MVTVTPPFSVAETRVHTLQAGSGPVVADTATVSVCYMGVNGRDGSVFDSSYQRGTPVDFPLNSVVPGFQKAIAGQNVGSTVAVAMNSADGYPEGQPGAGILPGDSLVFAIKILDVTG Peptidyl-prolyl cis-trans isomerase from Mycobacteriales, the target: the chain at the head of this line was the one modelled throughout.

The binder was a minibinder of 70 residues, and the starting design read: GKKITIRVPVGKSPKNREKFEEMKKELKEKYLPGSDVDIEPEFNEEEYSEEYLEMALILAIVIYIFLAEQ

Co-folded model of the target and the binder:
């Protein structure tokens, strides 16, 4: 768990490239293989991570929440990217199974390992 | 200014403790040179891979960056 004090939220989704990769550019409809960790800004809880699954995860970018797509589309494979997404770009109605309430901002750190498509 | 403390899960084992401190120093210098951000371990019974510790530290750094921009 990554604990943040005070609670964190953003009015608009922001993307930050921590380390640019040297691989191919990710198209906005591609499938990517990523390692990632996501934290709910309200309570600091890790609500999802590929590391708890023990393997990288493949995502079609056209099937993920808009903030996740915004973080990865246009990046190079090999990049380490961060996104703080507002509620609209995440789960605007919440996601009870993950402890996400309406209005919550989410923060992801993402390593882009590969792209197909 | 305001002190921001971010706690990262770390295993109690010497291996996990040593790797955390090594990575924290490296990643803070790489992404937050000159910063005084306070990233503290929160010890538990688990054993975390180097990959997990790295991403947890990166996430802590990212949260600090976004908070500082507000």
């Amino acid at each position: 768990m990554v604990t943040v004090t005070p609670p964190f939220s953003v009015a608009e989704t922001r993307v930050h490239t921590l380390q640019a990769g040297s691989g191919p550019v990710v198209a906005d409809t591609a499938t990517v293989s990523v390692c990632y960790m996501g934290v709910n800004g309200r309570d600091g809880s890790v609500f999802d991570s590929s590391y708890q699954r023990g393997t990288p995860v493949d995502f079609p970018l056209n099937s993920v929440v808009p903030g996740f797509q915004k973080a990865i589309a246009g990046q190079n494979v090999g990049s380490t990217v961060a996104v703080a997404m507002n509620s609209a770009d995440g789960y605007p109605e919440g996601q009870p199974g993950a402890g996400i309430l309406p209005g919550d901002s989410l923060v992801f750190a993402i390593k882009i390992l590969d792209v197909t498509g | 200014g305001k002190k921001i403390t971010i706690r990262v899960p770390v295993g109690k084992s010497p291996k996990n403790r040593e790797k955390f401190e090594e990575m924290k120093k490296e990643l803070k210098e790489k992404y937050l040179p000159g910063s005084d951000v306070d990233i503290e371990p929160e010890f538990n019974e688990e054993e975390y891979s180097e990959e997990y510790l790295e991403m947890a530290l990166i996430l802590a750094i990212v949260i600090y960056i976004f908070l500082a921009e507000q």

Every structure and every verdict on binding below was computed by structure prediction; nothing was measured at the bench.

The first substitution was A56Y. Ala56 sat in the binder's helix 2, where its small methyl side chain packed against the target's Met37. With A56Y, the binder was predicted to grip the target about as well as before, so Ala56 stayed. In the model Tyr56 kept Met37 and added the target's Val2. Elsewhere, the binder's Ile65 gained His16, while Leu59 lost Val107 and Phe108. The gains and losses may have roughly offset one another.

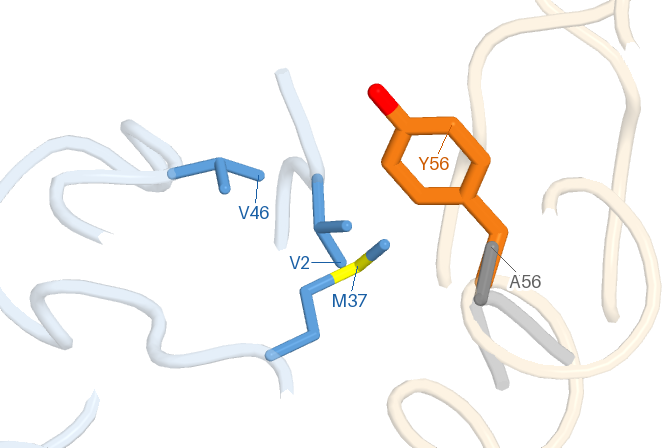
Close-up of A56Y, with the old side chain in gray, the new one in orange and the target's Val2, Met37 and Val46 in blue. In every panel, a dashed line is a polar contact in that particular model; a bond that most other predictions lack is treated as absent in the text.

Next came L59I, also in helix 2. Leu59 packed into a greasy patch of the target made by Met37, Val39, Val107, Phe108 and Ala109. Introducing L59I was predicted to raise binding to the target, and the substitution was carried forward into the working design. Ile59 kept all five of those contacts and added Val2. The two side chains are equally greasy and differ in where they branch, so the likely reason was a better fit of shape.

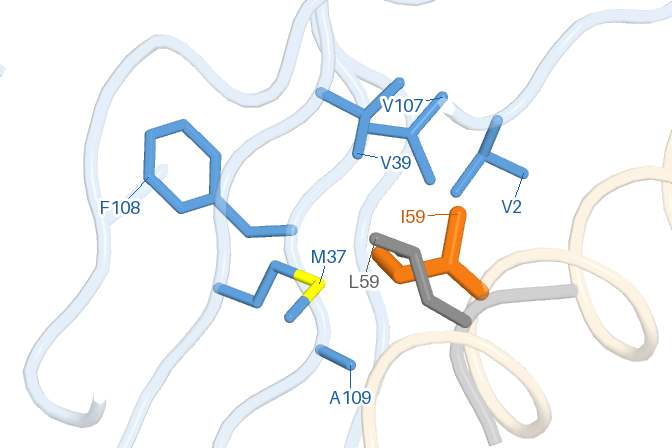
Close-up of L59I, showing the target's Val2, Met37, Val39, Val107, Phe108 and Ala109.

I63V was made one helical turn further along. In the working design Ile63 packed on the target's Val4, Phe8 and Val107. Binding of the I63V mutant was predicted to be on par with that of the working design, which stayed as it was. Val63 held the same three residues. The shorter side chain was still greasy and branched close to the backbone, which was probably enough here.

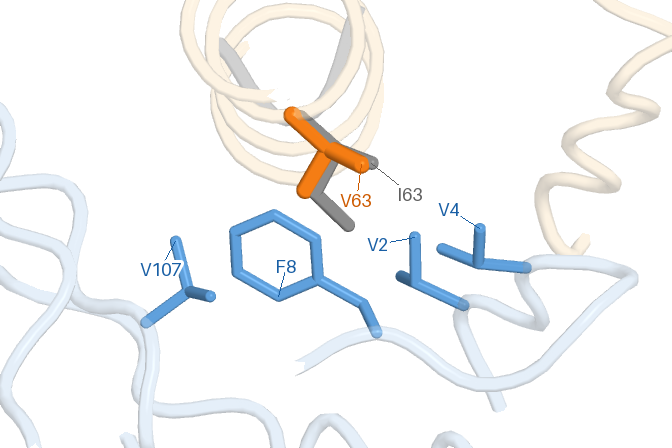
Close-up of I63V, showing the target's Val2, Val4, Phe8 and Val107.

T5I moved to the binder's strand 1. The binder's Thr5 made only light contact with the target's Thr3, Val4 and Thr5. Carrying T5I, the binder was expected to attach more firmly, and Ile5 joined Ile59 in the working design. The model now showed a hydrogen bond between the backbone of the binder's Ile5 and that of the target's Thr5. That bond may have contributed, but it does not involve the new side chain, so what isoleucine itself added was left open.

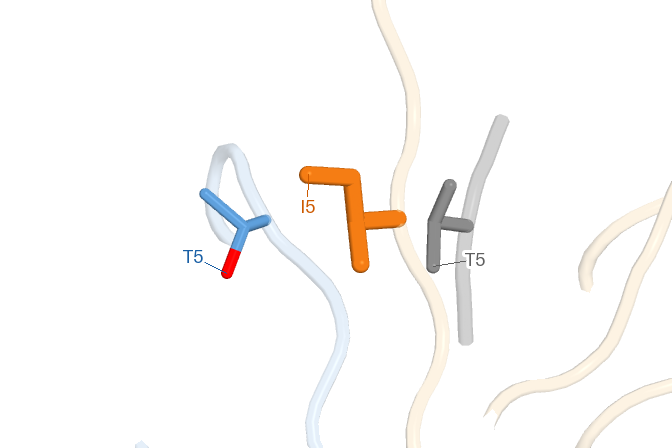
Close-up of T5I, showing the target's Thr5.

E69N was tried near the end of helix 2. Glu69 had formed a salt bridge with the target's Arg14 in the starting model, but in the working design it only grazed Arg14 and His16. The E69N mutant looked like a far worse binder in the prediction, and Glu69 was kept. Asn69 touched Arg14 only lightly; the binder's Ile65 lost His16, and its Phe66 lost Val83. Asparagine carries no charge, so a lost attraction to the positive Arg14 was the likeliest cause.

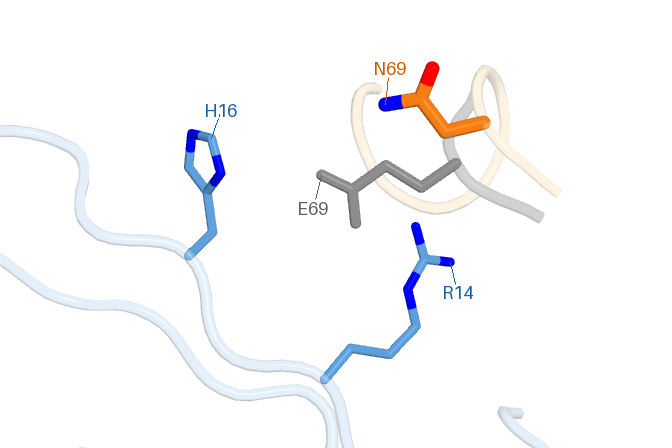
Close-up of E69N, showing the target's Arg14 and His16.

I59Q returned to the greasy patch. Ile59 was packing on the target's Val2, Val39, Val107, Phe108 and Ala109. With I59Q, the binder was predicted to grip the target far worse, and Ile59 stayed. This was despite new hydrogen bonds from the Gln59 side chain to the backbone of Met37 and Val107, and others made by Glu69 to His16 and by Gln70 to the backbone of Ser9. Gln59 still packed on Met37, Val39, Val107 and Ala109, but no longer on Val2 or Phe108. Placing a polar amide among greasy residues probably cost more than the hydrogen bonds returned.

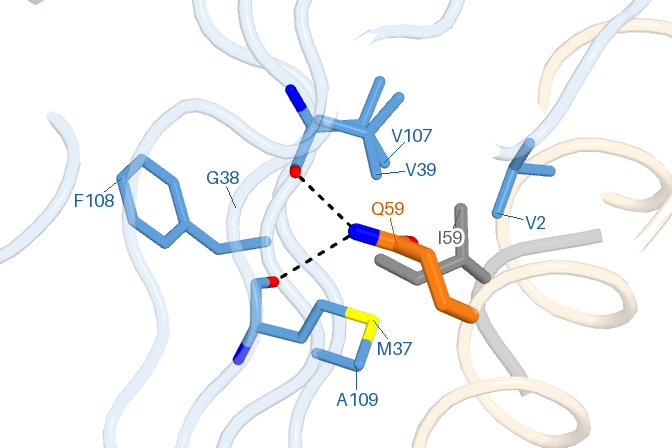
Close-up of I59Q, showing the target's Val2, Met37, Gly38, Val39, Val107, Phe108 and Ala109.

I63L tested position 63 again, where Ile63 packed on the target's Val4, Phe8 and Val107. Introducing I63L was predicted to lower binding to the target, and Ile63 was retained. Leu63 kept Val4 and Phe8 but lost Val107. Two hydrogen bonds appeared elsewhere, one from the backbone of the binder's Phe66 to Arg14 and one from the Gln70 side chain to the backbone of Ser9. Valine had been tolerated here, so greasiness alone did not decide the matter; leucine's different branching probably suited the site less well.

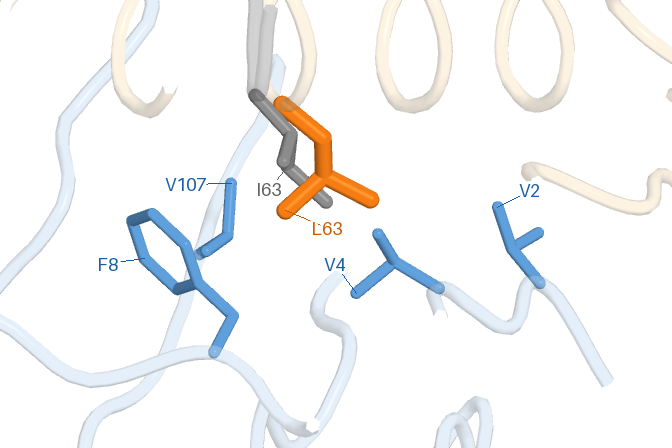
Close-up of I63L, showing the target's Val2, Val4, Phe8 and Val107.

E51F was made toward the start of helix 2, where the binder's Glu51 packed against the target's Tyr51. Binding of the E51F mutant was predicted to be far worse than that of the working design, so Glu51 stayed. Phe51 left Tyr51 and packed on Cys35 and Lys111 instead. The binder's Met55 also lost Tyr51, and Ile65 lost His16, although Gln70 gained a hydrogen bond to the backbone of Ser9. The swap gave up a negative charge for a bulky ring, and either change could have done the damage.

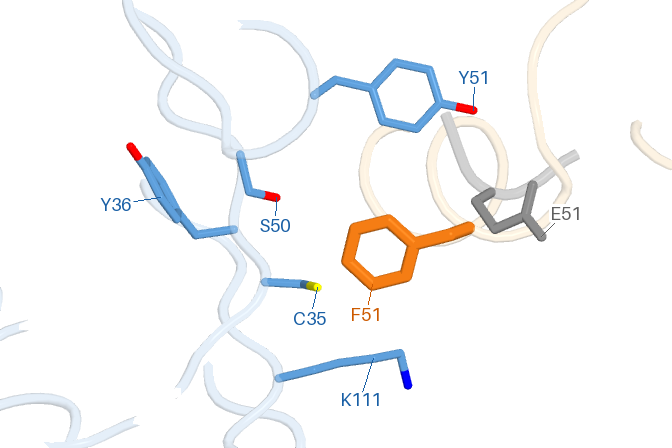
Close-up of E51F, showing the target's Cys35, Tyr36, Ser50, Tyr51 and Lys111.

I5K went back to strand 1. Ile5 was paired through its backbone with the backbone of the target's Thr5. Carrying I5K, the binder was expected to attach less firmly, and Ile5 was kept. The backbone hydrogen bond survived, and the binder's Lys2 even gained packing on Pro6. The bond alone, then, did not secure the prediction. A long charged side chain in place of a greasy one was probably unwelcome, though the contacts did not show why.

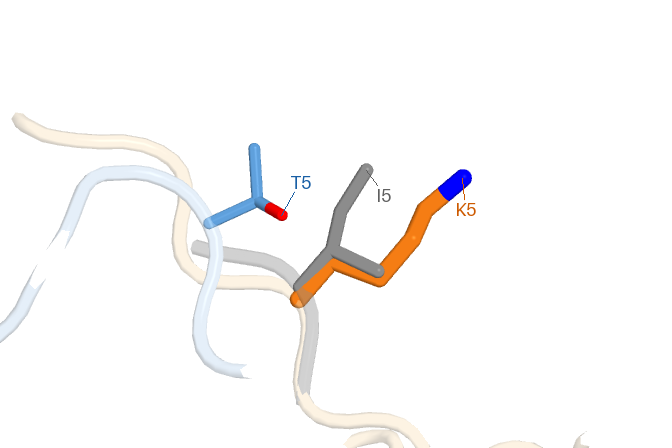
Close-up of I5K, showing the target's Thr5.

E42P fell in the binder's strand 2, where Glu42 made only slight contact with the target's Met1. The E42P mutant looked like a far worse binder in the prediction, and Glu42 remained. Pro42 had no steady contact with the target, but so little was there to lose that the interface did not explain the size of the drop. Proline has no backbone N-H to offer and often disturbs strands, so the harm may have been to the binder's own fold.

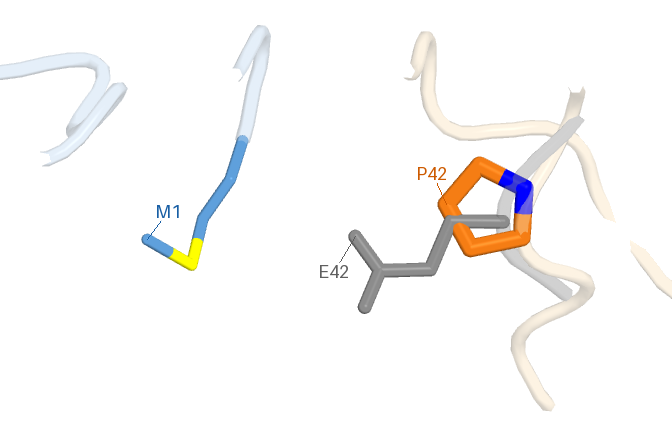
Close-up of E42P, showing the target's Met1.

F66L was made in helix 2, where the ring of Phe66 packed on the target's Phe8, Arg14, His16, Val83 and Ala84. With F66L, the binder was predicted to grip the target worse, and Phe66 was kept. Leu66 held on to Phe8 and Arg14 but lost His16, Val83 and Ala84. Leucine is greasy too, but smaller and without a ring, and it probably filled this part of the surface less completely.

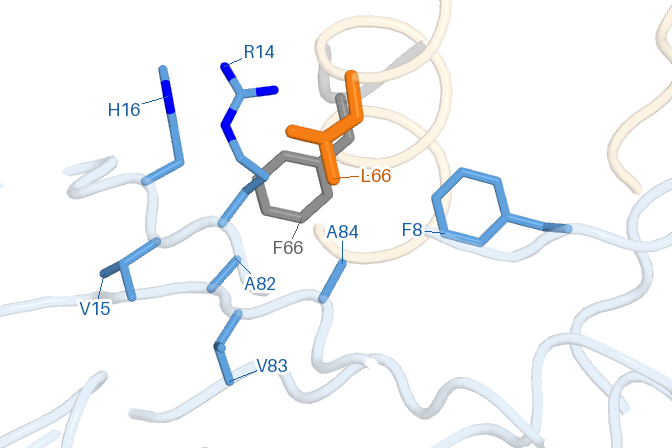
Close-up of F66L, showing the target's Phe8, Arg14, Val15, His16, Ala82, Val83 and Ala84.

E51D was a gentler change at position 51, where Glu51 packed on the target's Tyr51. Introducing E51D was predicted to leave binding about intact, and the working design did not change. Asp51 still packed on Tyr51. The acid survived the swap, one carbon shorter, which fits the idea that a modest, negatively charged side chain suits this position.

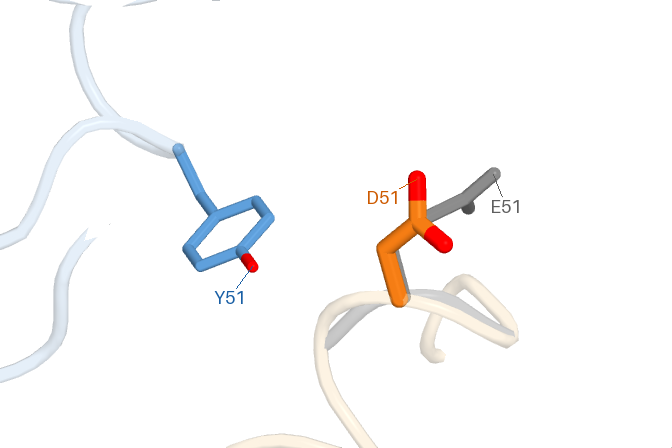
Close-up of E51D, showing the target's Tyr51.

I59V trimmed a single carbon from Ile59, which packed on the target's Val2, Val39, Val107, Phe108 and Ala109. Binding of the I59V mutant was predicted to be far worse than that of the working design, and Ile59 stayed. Val59 packed only on Met37 and Val39, so the contacts with Val2, Val107, Phe108 and Ala109 were gone. Valine is just as suited to greasy surroundings in kind, but it was probably too short to reach across the patch.

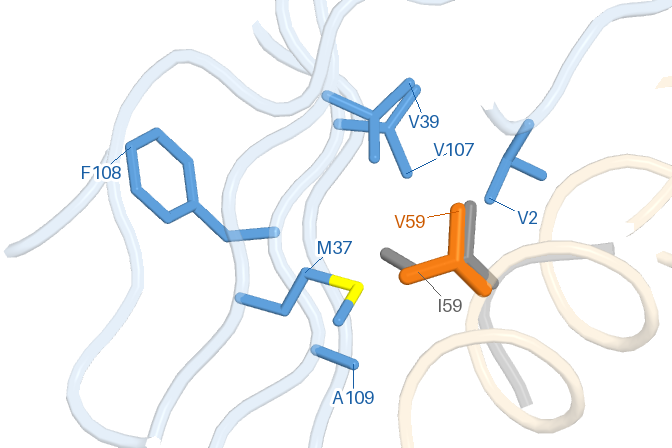
Close-up of I59V, showing the target's Val2, Met37, Val39, Val107, Phe108 and Ala109.

I5Y put an aromatic side chain on strand 1 in place of Ile5, whose backbone was bonded to that of the target's Thr5. Carrying I5Y, the binder was expected to attach less firmly, and Ile5 was kept. Tyr5 preserved the backbone bond and also packed on Thr5, while Gln70 gained its hydrogen bond to the backbone of Ser9. The contact list had grown, yet the prediction fell. The larger ring may have fitted poorly, but the contacts gave no clear reason.

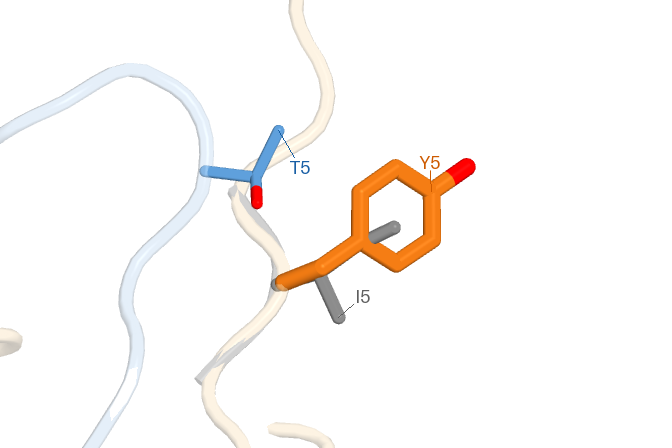
Close-up of I5Y, showing the target's Thr5.

R7K was made two residues along the same strand. The backbone of Arg7 was hydrogen-bonded to the backbone of the target's Thr3. The R7K mutant looked like neither a better nor a worse binder in the prediction, and Arg7 stayed. Lys7 made the same backbone bond. Both side chains are long and positively charged, so little of substance had changed.

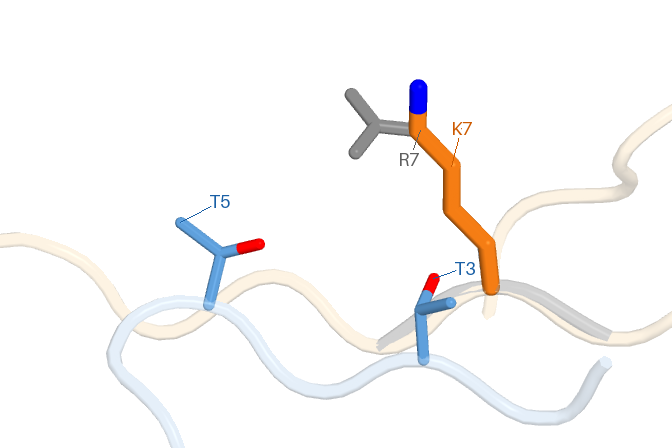
Close-up of R7K, showing the target's Thr3 and Thr5.

V8W sat between those two paired positions and the rest of the strand. Val8 made only light contact with the target's Met1 and Val2. With V8W, the binder was predicted to grip the target far worse, and Val8 was kept. Trp8 packed on Thr5, Pro6, Phe8, Val39, Gly41 and Gly44, many more residues than valine had reached. But the backbone hydrogen bonds from the binder's Ile5 to Thr5 and from Arg7 to Thr3 were both lost. The bulky indole had probably displaced the strand from its pairing.

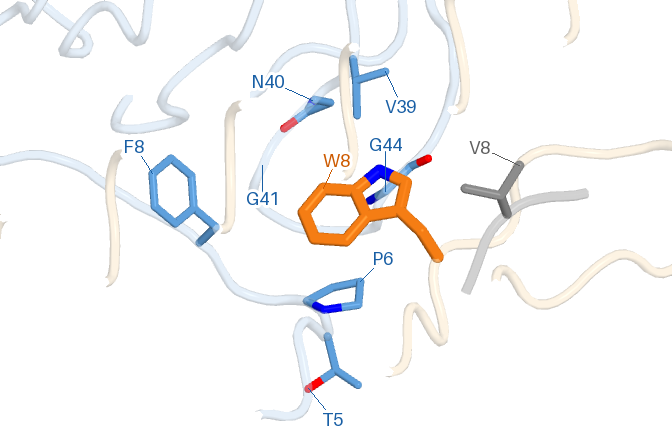
Close-up of V8W, with the old binder laid onto the new pose, showing the target's Thr5, Pro6, Phe8, Val39, Asn40, Gly41 and Gly44.

I5F again replaced Ile5, with its backbone bond to the target's Thr5. Introducing I5F was predicted to lower binding to the target, and Ile5 stayed. Phe5 kept that bond, and Gln70 again gained a hydrogen bond to the backbone of Ser9. Phenylalanine is as greasy as isoleucine, so greasiness was not sufficient at this position; the size or shape of the ring may have counted against it, though the contacts did not settle this.

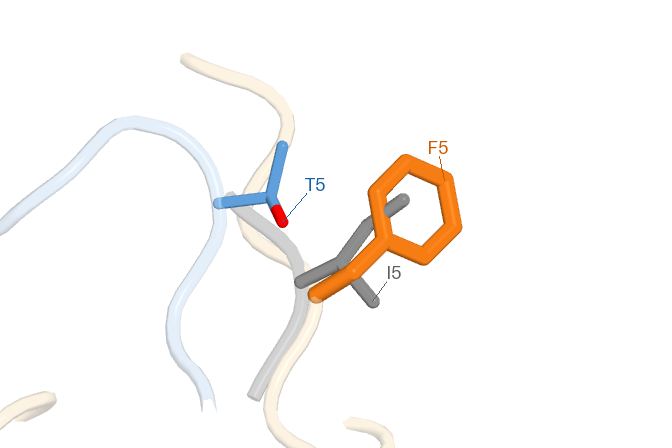
Close-up of I5F, showing the target's Thr5.

V62A was made in helix 2, where Val62 packed on the target's Ala82. Binding of the V62A mutant was predicted to be better than that of the working design, and Ala62 was carried forward. Ala62 only just touched Ala82, while Gln70 gained its hydrogen bond to the backbone of Ser9. That bond had also appeared in several weaker mutants, so it could not be given the credit. A smaller side chain may have let the helix sit more comfortably, but the contacts did not show it.

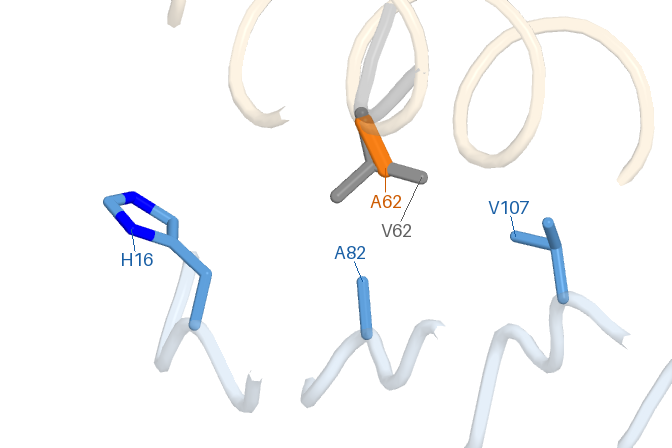
Close-up of V62A, showing the target's His16, Ala82 and Val107.

The best design overall was therefore the starting sequence with T5I/L59I/V62A, and it was predicted to bind far better than the start: GKKIIIRVPVGKSPKNREKFEEMKKELKEKYLPGSDVDIEPEFNEEEYSEEYLEMALIIAIAIYIFLAEQ

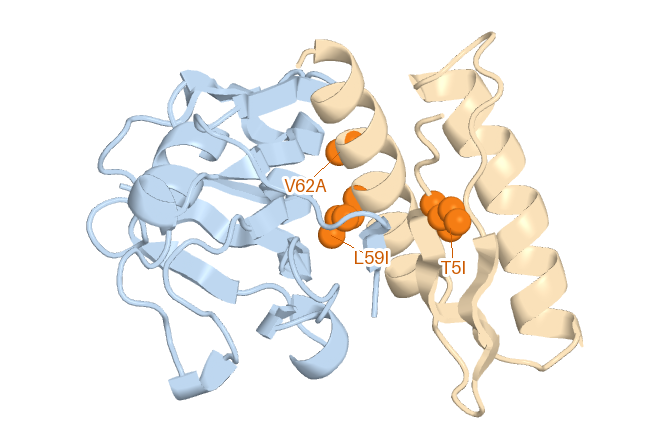
The whole final complex, with the target in pale blue, the binder in pale orange and the side chains that differ from the start as orange spheres.

Taken together, the predictions favored a binder that laid one greasy helix face across the target and paired a strand along its edge. Position 59 was the most exacting: isoleucine was preferred over leucine, while valine and glutamine were both far worse against the patch around Val39, Val107 and Ala109. Position 63 accepted isoleucine or valine but not leucine, and position 66 favored phenylalanine over leucine beside Phe8 and Arg14. At position 62, alanine was preferred to valine, so more packing was not always better.

Charge mattered at the helix ends. Position 51 favored a short acid, glutamate or aspartate, beside the target's Tyr51, and position 69 favored glutamate near Arg14. In the strand, position 5 favored isoleucine over threonine, lysine, tyrosine and phenylalanine, for reasons the contacts left unclear. Position 7 took arginine or lysine equally well, as its backbone made the bond to Thr3. The predictions advised against tryptophan at position 8, where the strand pairing was lost, and against proline at position 42. Position 56 was forgiving, with alanine and tyrosine about equal. Above all, an added contact or hydrogen bond was a poor guide by itself: several mutants gained one and were still predicted to bind less well.